Researcher: A leucine lies exposed on a helix of the target, amid charged neighbours, where a minibinder is modelled to dock. The target is a NadR/Ttd14 AAA domain-containing protein from Streptomyces.

Its sequence is: MVTCKPVRIGVLGTHSTGKTTLLKRIQTALADRGLTVDRTGQLARRAAKMGLPKMQHHTITSTEWIIAQGIADELAALARGNDVVLADRAVFDALAYLRAAAQHRGELLHGLELERLRLLAATQTPKYDLLLATVLDPDMPVDTGHDYDPRYRRLVDRHVHDLLAEDAIAHQRVTSDSAGQGRAVELALQLCHKEQLV

The 81-residue binder starts as: NENRRLMRNPQVKRFVRKYIRMIERSVEAMRRAGDPTYDEAFRLLQELRQAVRDEDFAAFMATLDAVIPVIMGWEARERRR

Predicted complex (target, then binder):
């Protein structure tokens, strides 16, 4: 199957909302249709290996690194010529983590530094053909294998959806249940089918 | 060119306009306070405005990186009052 241009799908949302499963389902479904998928990710882990703070300890600096590296990773994925670029944590997600981290610590972010980062992220948001935002479901079991803090997780969820609304960013909300994820997979398949029919 | 395309993008334009308004408020507060760095902040604000007129995203970002420390320096002095 050949497309005219790569389809770009971004996934964002607080941790432990089924993003890993959703990404695997999307990737598998697209591969089953003969499409090649290039998946980016692991930015927070890579930042931590460099000694940058993570999660509730995020700073302006760690967030800027994540945004810049995320942009570079997506550009590299586009250059590889796959049919679909699947961004595990769209660049905008890092802003939500930063705002939540500052709130969690009781700190005020400097308005000008925060808005500079929002401007950088805003250059990337229009480039996604589909943006999927996972929604926290308090009734779903939580994987406790991460540095888990339930207040921070809820703050991240709130900031993700607040930023999407504040900036009027087009997206699709994805609940963590199998049917909700299935609807998101169908949207990805429909998007890629439309690109091939043109 | 990409600089011009970014400055024409509606979402980018919204953030650029918001950012300029934030800086305008700070520079006006610096003027009223008689802060000695006001002239520098005002010059940089005019450069930001020119970058918008020129549709030059790179110039806008470079000037932004220069004006932020000036305003933050004034804000720190205000907190000590």

How do they meet?

Modeller: That leucine is target L119, and the binder covers it with helices 2 and 4. They also reach target H110 and L112 in one direction and T123 in the other, passing the charged E115, R116 and R118. All structures and outcomes here are computed, and however believable, none is measured.

Researcher: Call the best design so far the template, with each candidate built from it. What does F to H at position 15, in binder helix 2, do?

Modeller: The modelled interface improves, and this candidate becomes the template. Phenylalanine rests against target R118, A122 and D167. Histidine still lies against R118 and A122, but hydrogen bonds to E115 and D167, so a polar ring probably suits this charged patch better. Elsewhere, binder N9 meets target P126, while binder Y19 loses its hydrogen bond to the backbone of target R116.

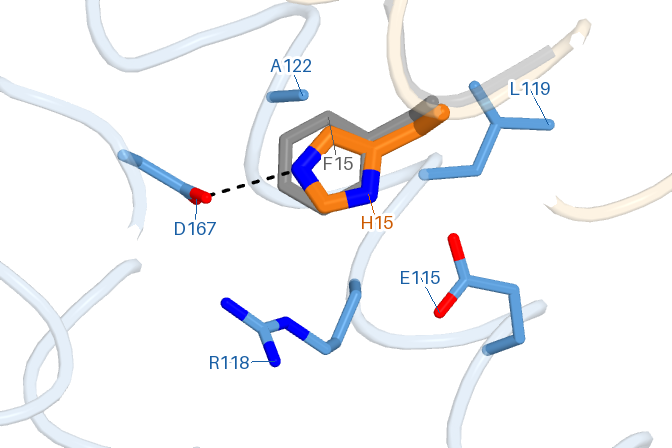
F to H at position 15, with the old side chain gray, the new one orange, and target E115, R118, L119, A122 and D167 blue. Throughout, dashed lines are the polar contacts of just the one model drawn; the description keeps to bonds found in a majority of the models.

Researcher: And M to Y at position 22, further along helix 2?

Modeller: It ranks far lower. Methionine fits against target G111, L112 and E115, whereas the tyrosine version has no reliable placement. A rigid ring may be too bulky there, but its contacts cannot be read.

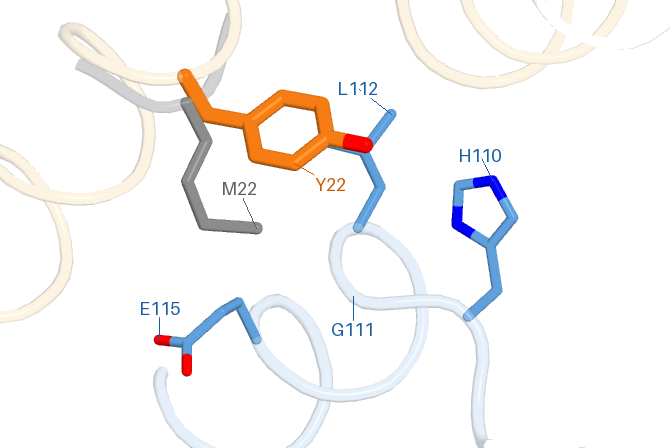
M to Y at position 22, with target H110, G111, L112 and E115.

Researcher: What about M to F at position 22?

Modeller: This comes out far behind in the prediction too, again without a trustworthy pose. Tyrosine's hydroxyl is therefore unlikely to be the whole problem. The surface around target G111 and L112 seems to prefer a chain that can bend.

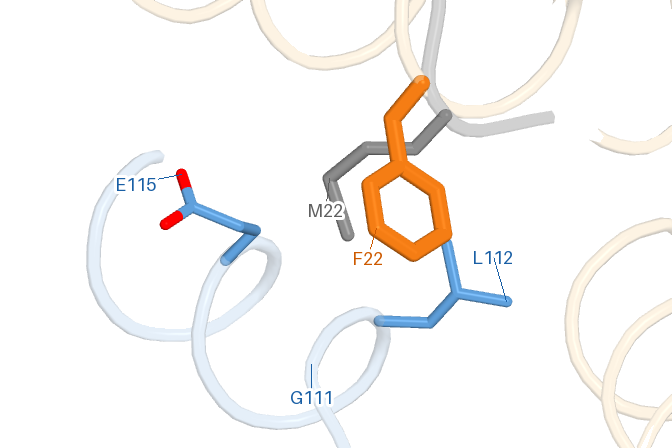
M to F at position 22, beside target G111, L112 and E115.

Researcher: In helix 4, how does E to L at position 75 fare?

Modeller: The modelled interaction gets much weaker. Glutamate hydrogen bonds to target H110, and leucine can only lean on it, which plausibly costs an anchor at this end of the site. Binder M72 also loses target E113, and binder N9 loses target P126.

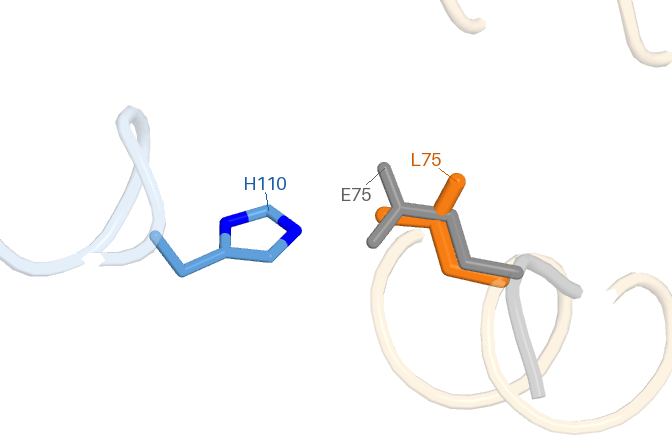
E to L at position 75, with target H110.

Researcher: What comes of V to W at position 16, in helix 2?

Modeller: The ranking hardly moves, so valine stays. It sits against target L119, which tryptophan only grazes. The extra bulk apparently adds no useful contact surface.

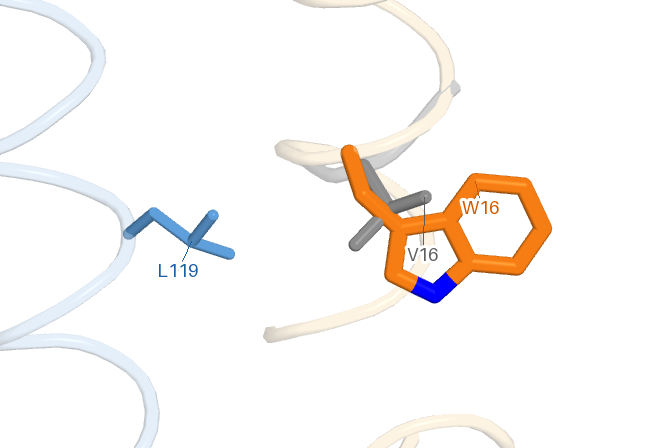
V to W at position 16, near target L119.

Researcher: And K to Y at position 18, on the same helix?

Modeller: It comes out about level in the prediction, and lysine is kept. Lysine forms a salt bridge with target E115 but sits near the like charge of R118. Tyrosine still touches E115, and removing an attraction and a repulsion together may roughly cancel.

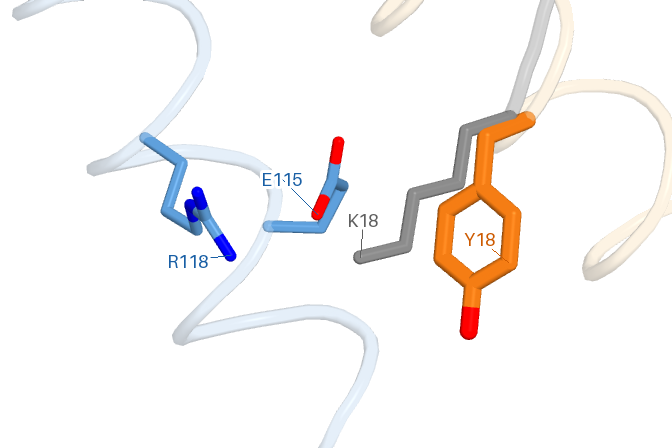
K to Y at position 18, with target E115 and R118.

Researcher: What does I to L at position 71, in helix 4, do?

Modeller: That candidate is predicted to bind more weakly. Both side chains touch target L112, and binder R14 even gains contact with target D167, so the contacts do not explain the drop.

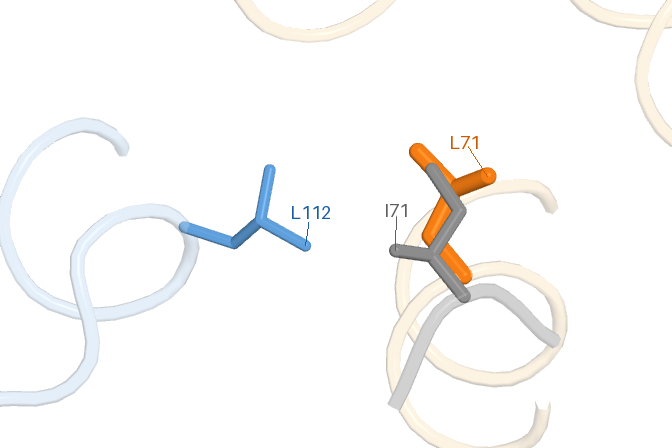
I to L at position 71, beside target L112.

Researcher: How about D to H at position 65, also in helix 4?

Modeller: The modelled interface deteriorates. Aspartate makes a salt bridge with target R116, while histidine finds no lasting partner, and binder N9 slips off target P126. Losing the negative charge opposite the arginine is the likely cost.

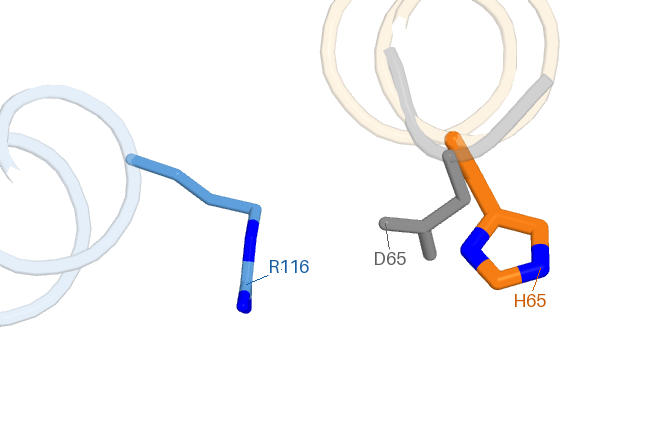
D to H at position 65, with target R116.

Researcher: What happens with M to K at position 22?

Modeller: It ranks lower. Lysine only brushes target G111, L112 and E115, where methionine sits snugly. Binder I68 gains contact with L112, but E115 loses its hydrogen bond with binder H15 and its packing and salt bridge with binder K18. Flexibility alone seems insufficient, and the side chain probably needs to be nonpolar too.

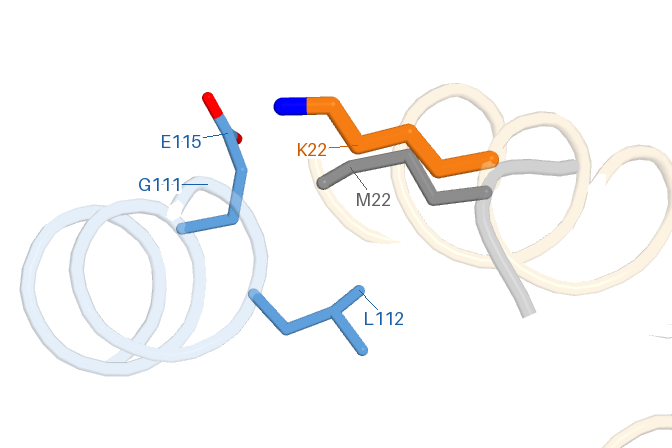
M to K at position 22, near target G111, L112 and E115.

Researcher: And N to M at position 9, in the loop before helix 2?

Modeller: The modelled interaction gets stronger, and M9 joins H15 in the template. Asparagine touches only target P126, while methionine spans both T123 and P126. A longer, nonpolar chain probably covers this edge of the site more fully.

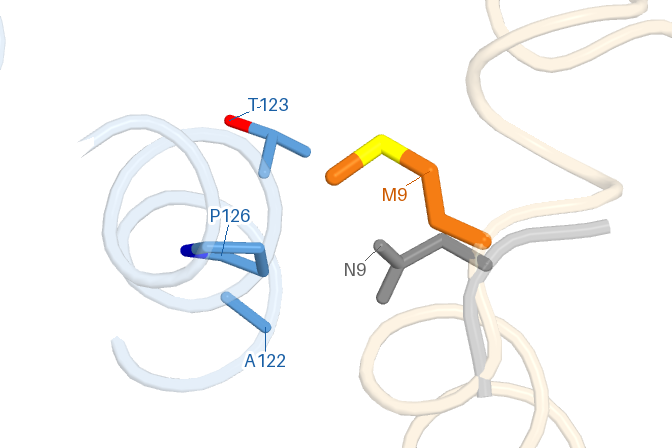
N to M at position 9, with target A122, T123 and P126.

Researcher: How does E to K at position 75 compare?

Modeller: It falls far behind in the prediction. Lysine reverses the charge and lies against target H110 without glutamate's hydrogen bond, a likely source of the loss. Binder Q11, H15 and M72 also part from target P126, A122 and E113, respectively.

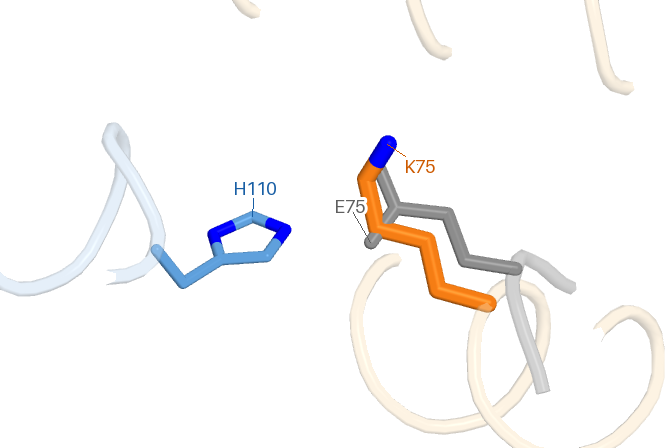
E to K at position 75, beside target H110.

Researcher: And E to P at position 75?

Modeller: Predicted binding is much weaker. Proline keeps no stable contact with target H110 or its neighbours, and lacking a backbone NH, it may also disturb helix 4. A new hydrogen bond from binder R14 to the backbone of target E166 does not compensate.

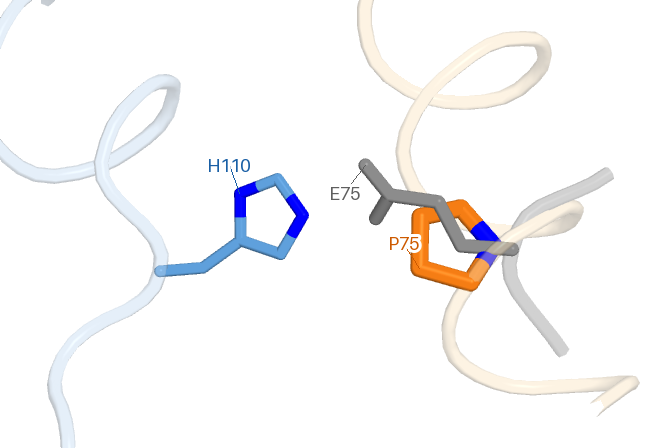
E to P at position 75, with target H110.

Researcher: What about F to Y at position 57, earlier in helix 4?

Modeller: This swap ranks lower. Phenylalanine touches target L119 and T123, but tyrosine retains only T123. Its hydroxyl may be awkward to bury, shifting the ring away from the leucine.

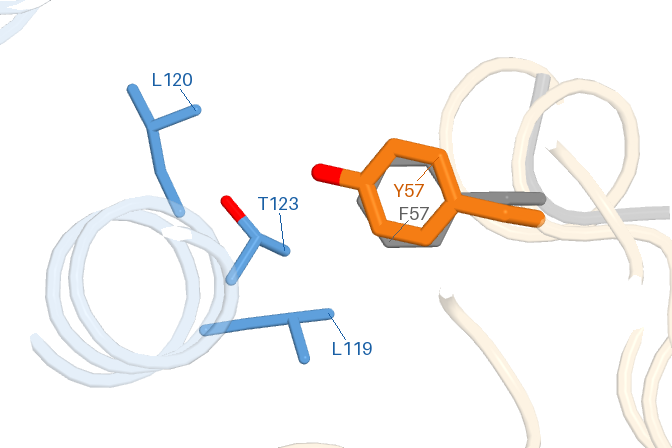
F to Y at position 57, near target L119, L120 and T123.

Researcher: What does E to H at position 75 give?

Modeller: The modelled interface deteriorates sharply. Histidine, like glutamate, hydrogen bonds to target H110, so that bond alone cannot account for the preference. Binder Q11 loses target P126, and binder H15 loses target L119. Taken together, the swaps here suggest that glutamate's negative charge or particular geometry matters.

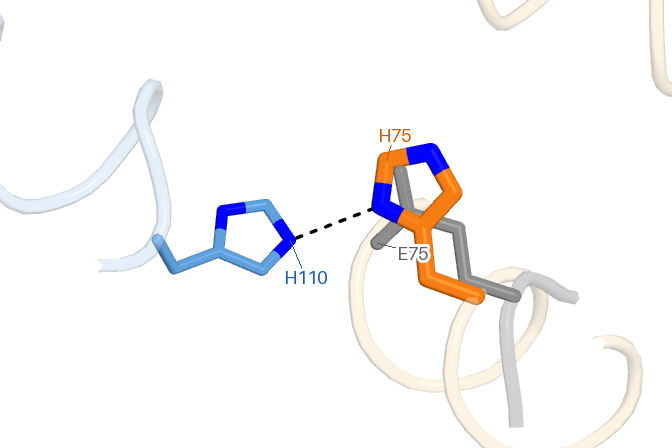
E to H at position 75, beside target H110.

Researcher: And Y to L at position 19, in helix 2?

Modeller: This candidate is predicted to bind much more tightly and becomes the template. Tyrosine lies against target L112, E115 and R116, hydrogen bonding to the L112 backbone. Leucine gives up that bond and settles against E115 and L119. Around it, binder V12, I23 and L64 gain contact with target L119, L112 and R116, respectively, though binder H15 loses target A122. The smaller side chain may let both helices seat more closely.

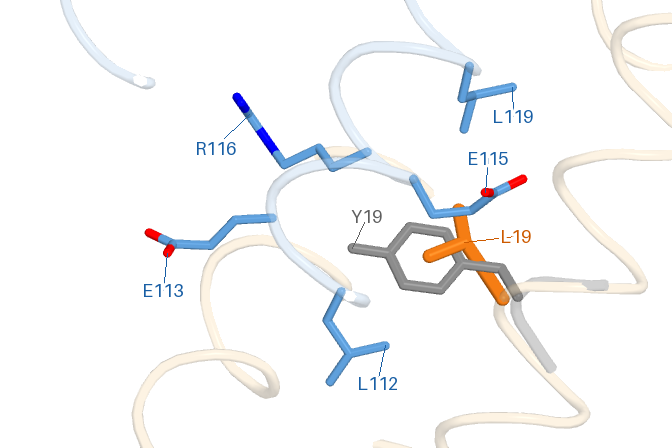
Y to L at position 19, with target L112, E113, E115, R116 and L119.

Researcher: How does F to H at position 60, in helix 4, fare?

Modeller: The prediction is essentially unchanged, and the template keeps phenylalanine. That ring rests on target L119, which histidine merely skims, and binder L64 loses target R116. Those contacts may contribute only modestly.

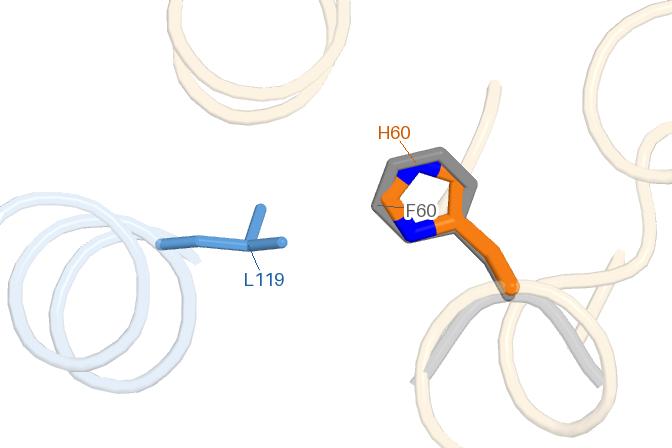
F to H at position 60, near target L119.

Researcher: What about M to Y at position 9, in the loop?

Modeller: The two rank about equally, so methionine remains. Tyrosine covers the same target T123 and P126 and also reaches K127, with no evident benefit. Covering T123 and P126 may be what counts.

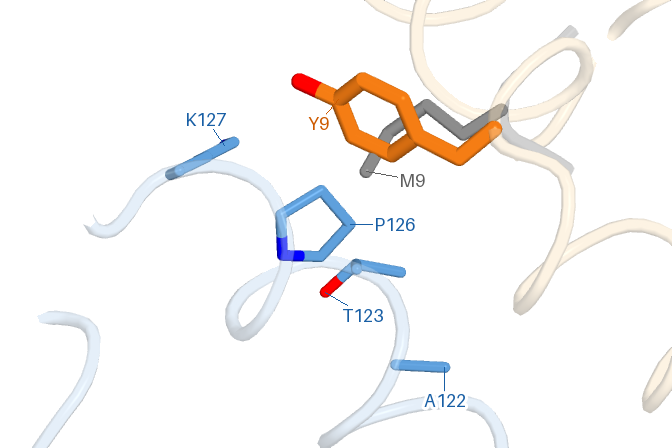
M to Y at position 9, with target A122, T123, P126 and K127.

Researcher: And R to E at position 14, in helix 2?

Modeller: The modelled interaction holds about steady, and arginine stays. It lies against target D167 and forms a salt bridge with it, whereas glutamate makes no persistent contact. Perhaps water competes for that bridge, leaving it worth little.

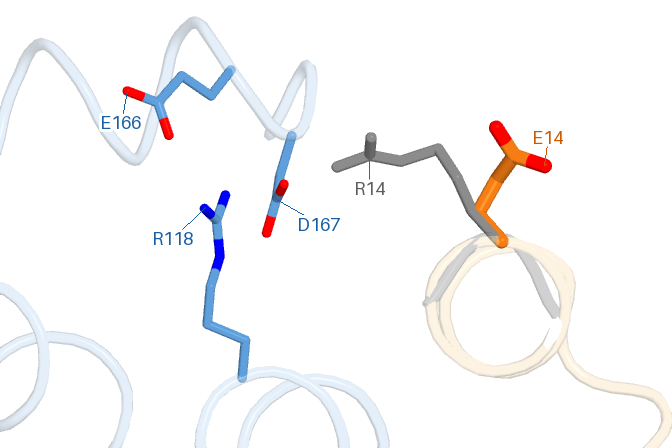
R to E at position 14, near target R118, E166 and D167.

Researcher: Which design is the best overall?

Modeller: The one carrying F to H at position 15, N to M at position 9 and Y to L at position 19. It ranks far higher than the start, and its interface is predicted with confidence.

Its sequence is: NENRRLMRMPQVKRHVRKLIRMIERSVEAMRRAGDPTYDEAFRLLQELRQAVRDEDFAAFMATLDAVIPVIMGWEARERRR

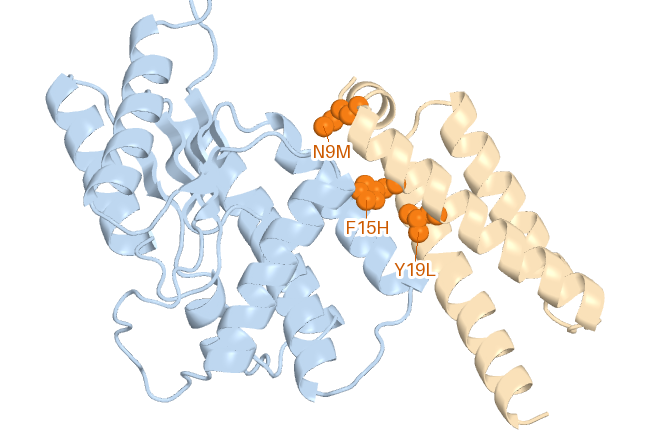
The whole final complex, with the target pale blue, the binder pale orange and the side chains that differ from the start as orange spheres.

Researcher: What does this target want from a binder?

Modeller: The predictions favor closely fitting nonpolar side chains over target L112, L119 and T123. On the binder, that means leucine at 19, methionine at 22, phenylalanine at 57 and isoleucine at 71, with methionine or tyrosine at 9 extending the cover to target P126. Around that core they favor matched polar partners: binder H15 for target E115 and D167, binder D65 for target R116, and especially binder E75 for target H110.

Binder positions 14, 16, 18 and 60 tolerate the swaps tried without gaining from them. The predictions argue against an aromatic ring or lysine at 22, tyrosine at 19 or 57, leucine at 71, and giving up the acidic side chain at 65 or 75.